Reviewing nanobody mutations against a bacterial cupin

The target is a bacterial cupin, or possibly one domain of it: MIKRENDMVTEIRERMRGGEGQVIIKHLFKPGEFAGNARLCAHLTLGPGCSIGLHDHQHEEEIFYIIAGEGLLLERPDGPEQVLRSGDAAINQHGSSHSIRNGSDQPLELLALILLTP

The starting nanobody, numbered sequentially along its chain, is: QVQLVESGGGLVQAGGSLRLSCAASGSSISLYTVGWYRQAPGKQRELVAVITSGGLTSYADSVEGRSTISSDNAKNTVYLQLSSLKPEDTAVYYCNAFVTRRRVRADNYAYWGQGTQVTVSS

Structure prediction before any mutation:
């Protein structure tokens, strides 16, 4: 099955996970369109100053793959921010937390994949 | 590449309305996601409203219910209508236009205007 960009569903979430601004979510495929144990397969765009707030995952893991721009990843409230650039990937496994923010004047684009675990 | 010029700012009394314009040149604004940001003195720049190239809109909580973002592609302009203005809406308002990497092969994917001052007096 091929999904053309014009057929992808796009939504905006405000203050996602307690973050700042908005996240533009373009679903590559929706639940029910793939058979694997996943609940999100989407292209995310964060404009300047936007973020996904710190949150944890239970019985799931999330992969970020940076397509363009720079993301500042934080894995705990008092931890260091790690810079992710185009081509970098991060995984947050169940029982762990993360956030990502766009501190630049350019858009941040990433692929997000949430895989369900037992 | 696109160039952006904001206009429509000024001094207005509380309870009044303004329409801000973000006029684009060099490219069609319809290809871009356009955001209105504002920055008050001593504060961080905050996103006020966004309109995607596909026409989806979203608003910050601080202006929800009293603002409208819209695009007039024939005039190559994006508008922000603000109503029921409050002194806390006093700020410089900037428009920003960006595209995804796959749509533009360039070193810069986002463009900013110079800003327009809005001052709301009581």
């Amino acid at each position: 099955m091929i999904k053309r960009e014009n057929d992808m569903v796009t939504e905006i979430r405000e203050r996602m996970r307690g973050g700042e601004g908005q996240v533009i979510i373009k679903h590559l495929f929706k639940p029910g369109e793939f058979a694997g144990n996943a609940r999100l397969c989407a292209h995310l765009t964060l404009g300047p100053g936007c973020s996904i707030g710190l949150h944890d995952h239970q019985h799931e893991e999330e992969i970020f793959y940076i397509i363009a721009g720079e993301g500042l990843l934080l894995e705990r409230p008092d931890g260091p921010e790690q810079v992710l650039r185009s081509g970098d990937a991060a995984i947050n496994q169940h029982g762990s937390s993360h956030s990502i923010r766009n501190g630049s004047d350019q858009p941040l684009e990433l692929l997000a994949l949430i895989l369900l675990t037992p | 590449q696109v160039q952006l010029v904001e206009s429509g700012g000024g001094l207005v009394q509380a309870g009044g309305s303004l329409r801000l314009s973000c006029a684009a040149s060099g490219s069609s604004i319809s290809l871009y996601t356009v955001g209105w940001y504002r920055q008050a003195p001593g504060k961080q720049r905050e996103l006020v409203a966004v309109i995607t190239s596909g026409g989806l809109t979203s608003y910050a909580d601080s202006v929800e219910g009293r603002s409208t973002i819209s695009s007039d592609n024939a005039k190559n302009t994006v508008y922000l209508q603000l109503s029921s203005l409050k002194p806390e809406d006093t700020a410089v308002y900037y428009c920003n236009a960006f595209v995804t990497r796959r749509r533009v092969r360039a070193d810069n994917y986002a463009y900013w205007g110079q800003g327009t001052q809005v001052t709301v007096s009581s």

All structures and rankings here are computed predictions about the interface, and none is a laboratory measurement.

Step 1 combines Y59R in CDR2 with T100L in CDR3, and ranks lower than the start. R59 keeps the backbone hydrogen bond to target E14. Leucine extends position 100's contact from target E109 to H43 and T45, but binder N108 and Y109 lose their hydrogen bonds to target Q106. The added bulk may be unsettling the rest of CDR3.

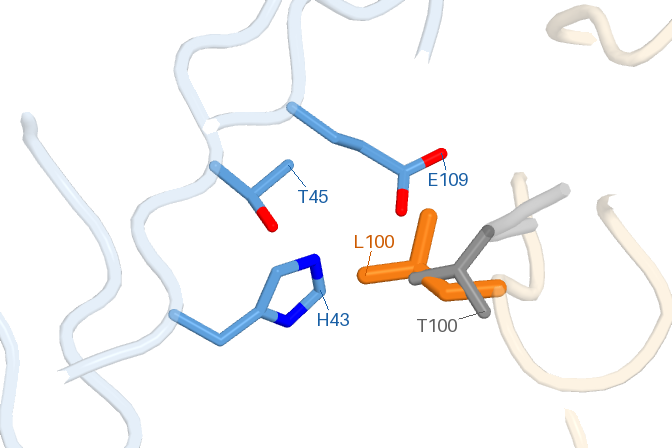
T100L beside target H43, T45 and E109, with the old side chain gray, the new one orange and target residues blue. In every panel, a dashed line is a polar contact in that particular model; the text counts only contacts that most of the models share.

Step 2 tries Y59R alone, and the ranking is essentially unchanged. The backbone bond to target E14 fades, and arginine only grazes E14 and Q22 despite carrying the opposite charge to the glutamate. This points to T100L as the likelier cause of the previous drop. The starting design stays.

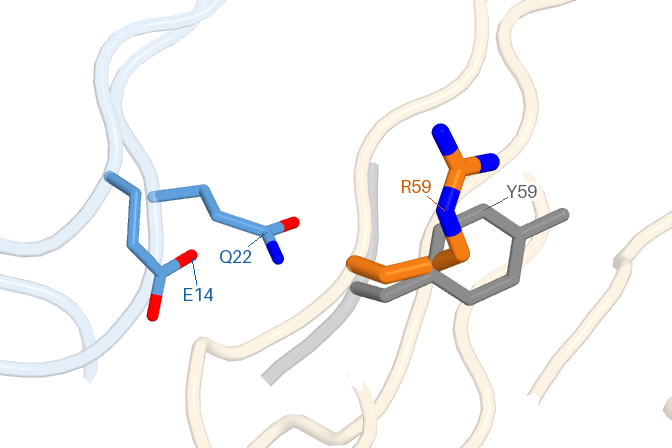
Y59R with target E14 and Q22.

Step 3, T100I with A110G in CDR3, ranks lower. Originally, T100 lies against target E109, while A110 rests on target Q106 and bonds to it through its backbone. Glycine removes that small side chain and could loosen the loop, but the variant has no reliable placement from which to judge either mutation.

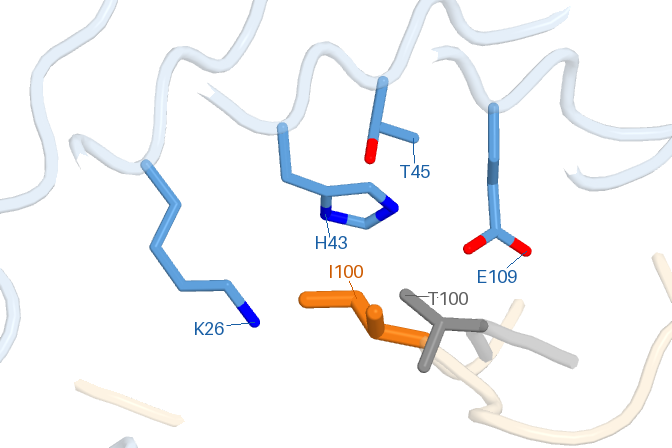
T100I laid onto the earlier pose, with target K26, H43, T45 and E109.

Step 4 makes three CDR3 mutations, T100R, R101K and A110I, and falls far down the ranking. These positions had touched target E109, A68 and Q106. Larger side chains at 100 and 110 might crowd that surface, though the predicted complex is too uncertain to show it.

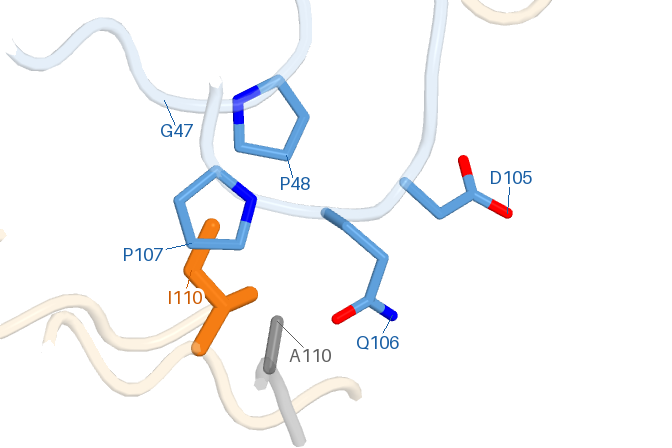
A110I with target G47, P48 and D105 to P107.

Step 5 is R101S alone, which ranks higher and becomes the best design so far. Arginine lay against target A68, with a backbone hydrogen bond to E109, whereas serine hydrogen-bonds to target E5. Its neighbors rearrange too: T100 gains a backbone bond to target K26, and R102 gains one to E5 plus a salt bridge with E109. A short polar residue seems to let CDR3 settle among these charged groups, outweighing losses such as the salt bridge from binder R45 to target D105.

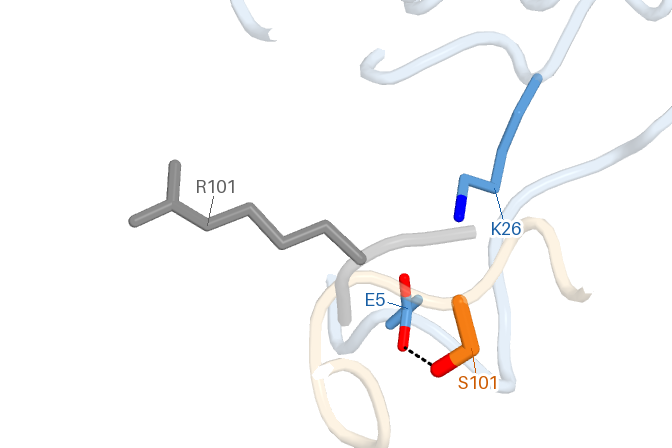
R101S with target E5 and K26, the old binder laid onto the new pose.

Step 6 adds T100V, N108I and Y109T in CDR3, and the result ranks below the R101S design. Valine loses the backbone bond to target K26 and only brushes T45. I108 finds no stable partner, where asparagine had touched target A68 and bonded to the backbone of P107. T109 gains a hydrogen bond to target Q106, apparently too little to compensate.

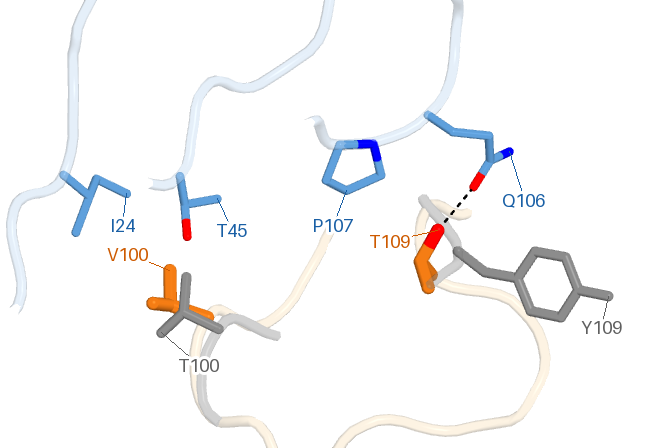
T100V and Y109T with target I24, T45, Q106 and P107.

In step 7, T33P, S58R and F98V, one in each CDR, rank much lower, with no dependable pose. T33 had only skimmed target I24, but S58 hydrogen-bonded to target Q22, and the F98 ring covered target T45, G47 and P107. Valine is probably too short to span that patch, although either companion could also be responsible.

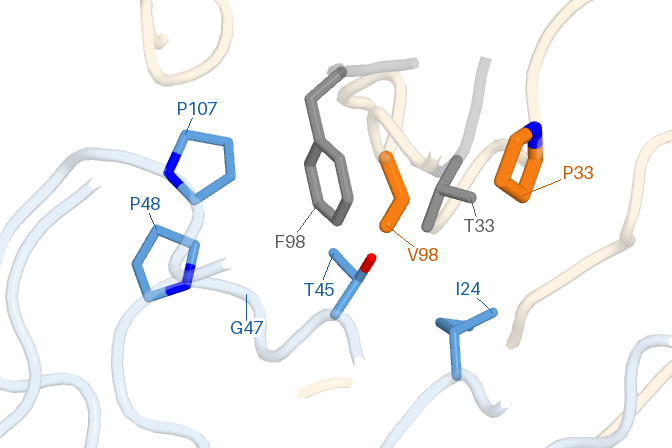
F98V and T33P with target I24, T45, G47, P48 and P107.

Step 8 pairs T57P in CDR2 with F98S and also ranks far lower. T57 had little contact with target I12 and E14, yet proline could distort the backbone there. Serine gives up the ring's broad nonpolar surface. The placement is again uncertain, so these remain possible explanations.

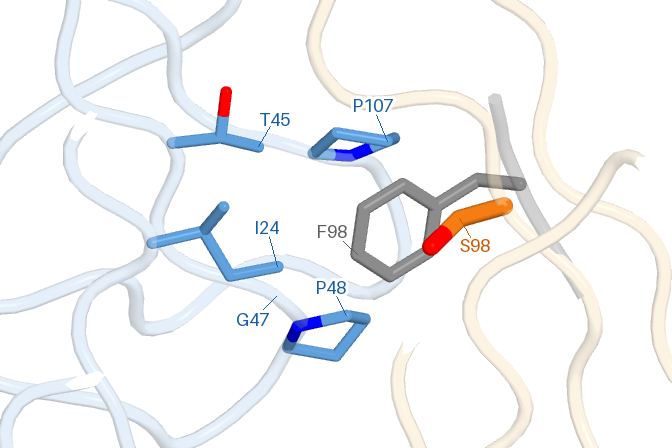
F98S laid onto the earlier pose, with target I24, T45, G47, P48 and P107.

Step 9 brings Y59S, S101P and Y109W, and the ranking drops sharply. Proline lies against target A68, P107 and E109 but cannot make serine's hydrogen bond to E5, and T100 loses its bond to target K26. W109 picks up target Q106 and P107, while S59 loses the backbone bond to target E14. Several contacts resemble the starting design's, suggesting that the arrangement gained with R101S has been undone.

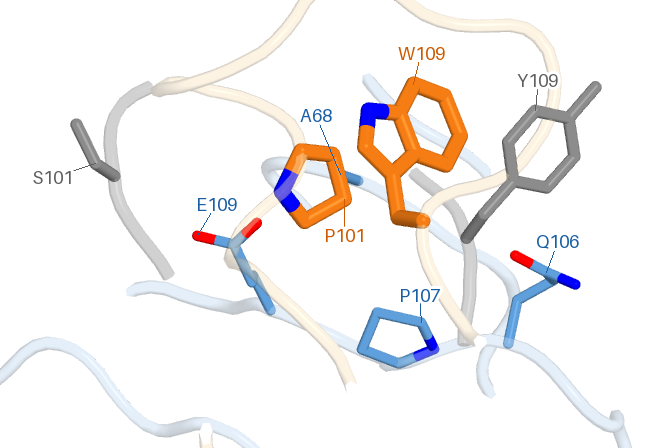
S101P and Y109W with target A68, Q106, P107 and E109, the old binder laid onto the new pose.

With R102L, R103T and A110G in CDR3, step 10 ranks far below the best design so far. Both arginines had backbone bonds to target E5, R102 also paired with target E109, and A110 touched target Q106 and P107. Removing two positive charges beside glutamates is a plausible cost, but no trustworthy pose emerges to confirm it.

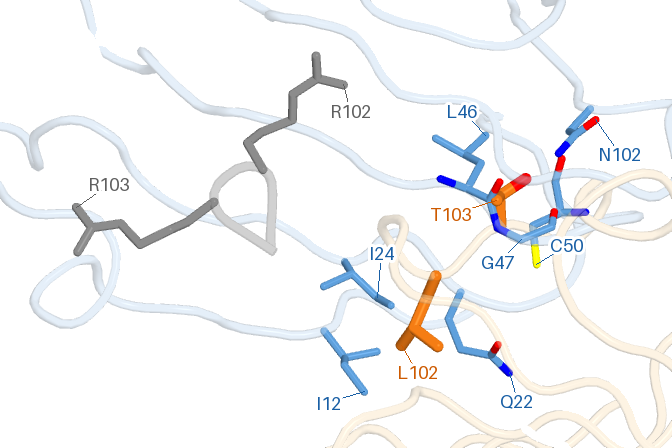
R102L and R103T laid onto the earlier pose, with target I12, Q22, I24, L46, G47, C50 and N102.

Step 11 introduces L56R in CDR2 with N96F and R103W in CDR3, and lands much lower. A charged side chain replaces the leucine resting on target I12, and bulky rings appear near target P48 and E5. Any of these could disturb the fit, and the uncertain prediction cannot distinguish among them.

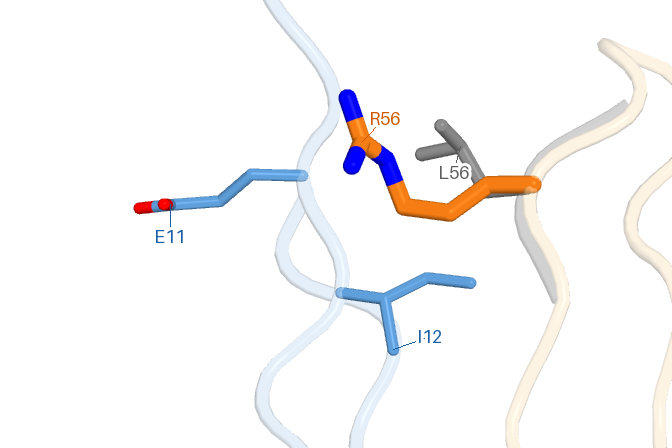
L56R laid onto the earlier pose, with target E11 and I12.

Step 12, F98I with S101L, ranks lower. The nanobody adopts a different pose, with I98 against target I24 instead of T45, G47 and P107. L101 touches target E5 and N6 but has no hydroxyl to bond with the glutamate. Nonpolar contact alone seems insufficient to hold the earlier arrangement.

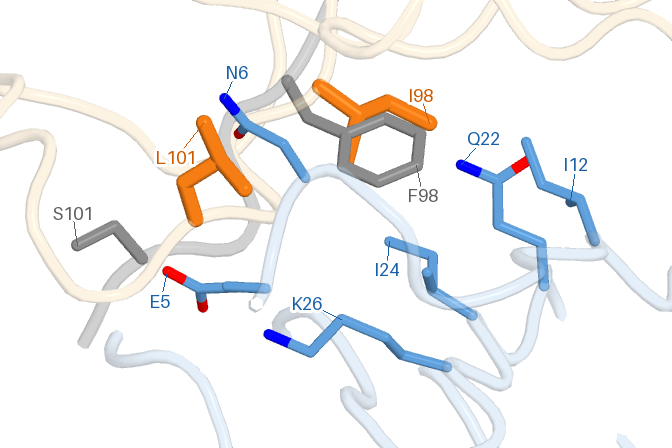
F98I and S101L with target E5, N6, I12, Q22, I24 and K26, the old binder laid onto the new pose.

Step 13 combines V50T in CDR2 with T100D and Y109R in CDR3, and ranks higher, so all three join R101S. Threonine is about the size of valine but turns a simple contact with target Q22 into a hydrogen bond. D100 sits loosely near target E5 and K26, and R109 is as marginal as tyrosine was. Elsewhere, binder R45 regains its salt bridge with target D105, and L47 returns to target Q22. The T50 bond is the clearest local gain, though its contribution is not isolated.

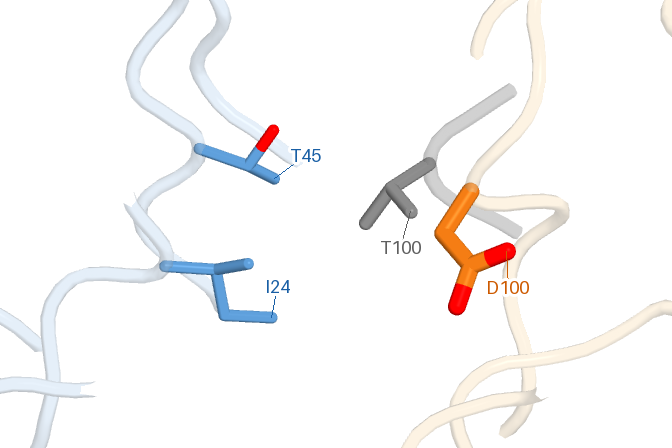
T100D with target I24 and T45.

Step 14 makes S58G in CDR2 and A110V in CDR3, and ranks far higher, so both are carried forward. Where alanine touched target Q106, valine fits against P48, D105, Q106 and P107, though the backbone bond to Q106 is lost. Glycine gives up serine's hydrogen bond to target E14, while binder L47, T50 and T52 gain contact with target G21, I12 and I24, respectively. Trimming one side chain may let CDR2 sit closer as enlarging the other fills a hollow, but the credit belongs to the pair.

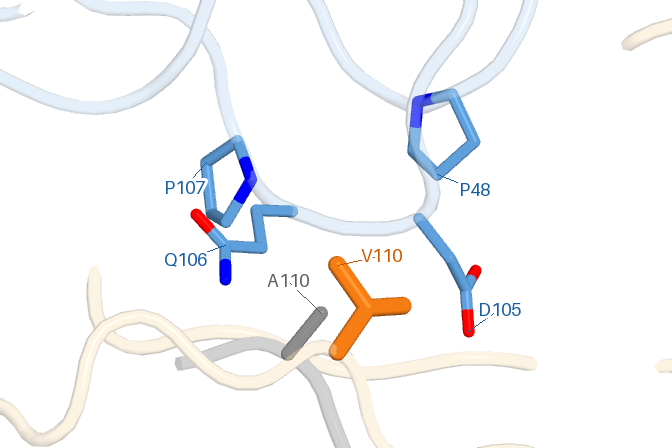
A110V with target P48, D105, Q106 and P107.

Step 15, T52V and L56F in CDR2, moves the ranking down. V52 keeps threonine's contact with target I24, but F56 reaches only target T10, where leucine covered T10, E11 and I12. The flat ring may fit this strand less well. In CDR3, S101 switches from target E5 to E109, and D100 comes close to the like-charged E5.

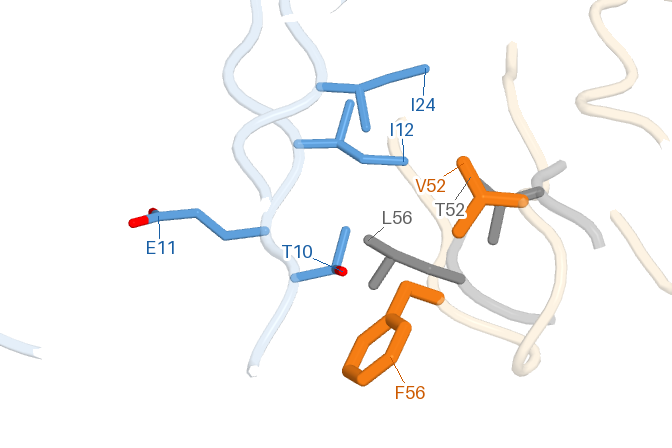
L56F and T52V with target T10, E11, I12 and I24.

Step 16 tests T50V with F98W, and ranks far lower. Valine loses the hydrogen bond to target Q22 and most of the contact with I12. Tryptophan reaches target I24 and P48 but leaves T45. Binder S101 and R102 lose their bonds to target E5, and D100 approaches both E5 and E109. The missing hydroxyl and the larger ring could each contribute.

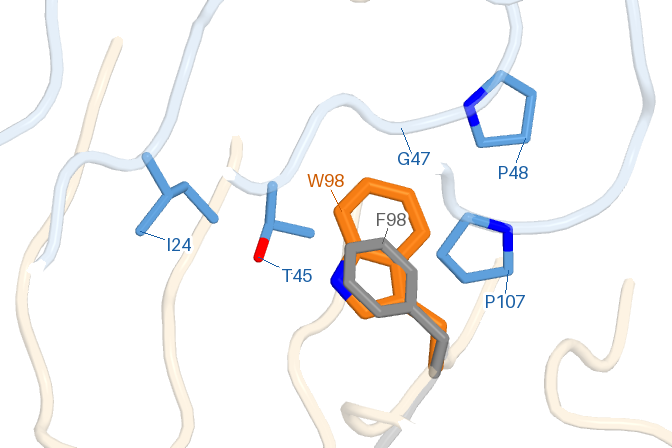
F98W with target I24, T45, G47, P48 and P107.

The best design overall comes from step 14 and carries V50T, S58G, T100D, R101S, Y109R and A110V. It ranks far above the start, and its interface is predicted with confidence: QVQLVESGGGLVQAGGSLRLSCAASGSSISLYTVGWYRQAPGKQRELVATITSGGLTGYADSVEGRSTISSDNAKNTVYLQLSSLKPEDTAVYYCNAFVDSRRVRADNRVYWGQGTQVTVSS

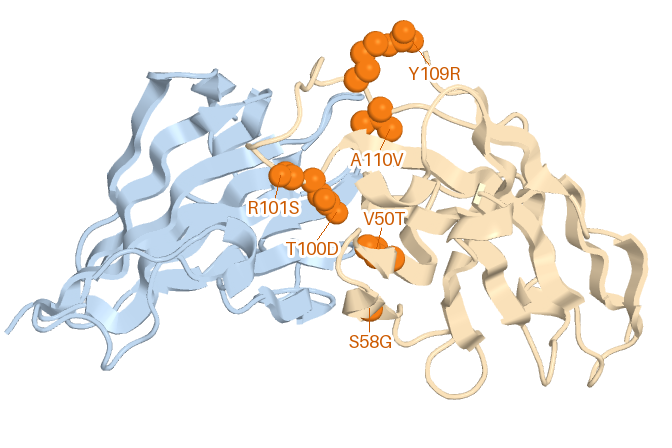
The final complex, with the target pale blue, the binder pale orange and side chains that differ from the start as orange spheres.

Around target P48 and D105 to P107, the predictions favor close packing by binder V110, F98 and the framework residues Y37 and W112, the latter two also supplying hydrogen bonds. Phenylalanine is the residue to keep at 98, since every replacement ranks lower, although always alongside other mutations. Valine is the supported choice at 110, where glycine and isoleucine appear only in lower-ranking combinations.

Along target T10 to I12 and G21 to I24, the favored binder side chains are modest in size: L47, T52 and L56 for packing, T50 for its hydrogen bond to Q22, and glycine at 58. Near target E5 and E109, the predictions favor a small hydrogen-bonding residue at 101, the only gain shown by a single mutation, followed by a positive charge at 102.

They argue against nonpolar residues at 100 or 101, bulkier ones at 56 and removing the CDR3 arginines at 102 and 103, though all of that evidence comes from combined mutations. Like charges remain between binder D61 and target E14, and between binder R103 and target R4, and whether relieving either on its own would improve predicted binding is untested.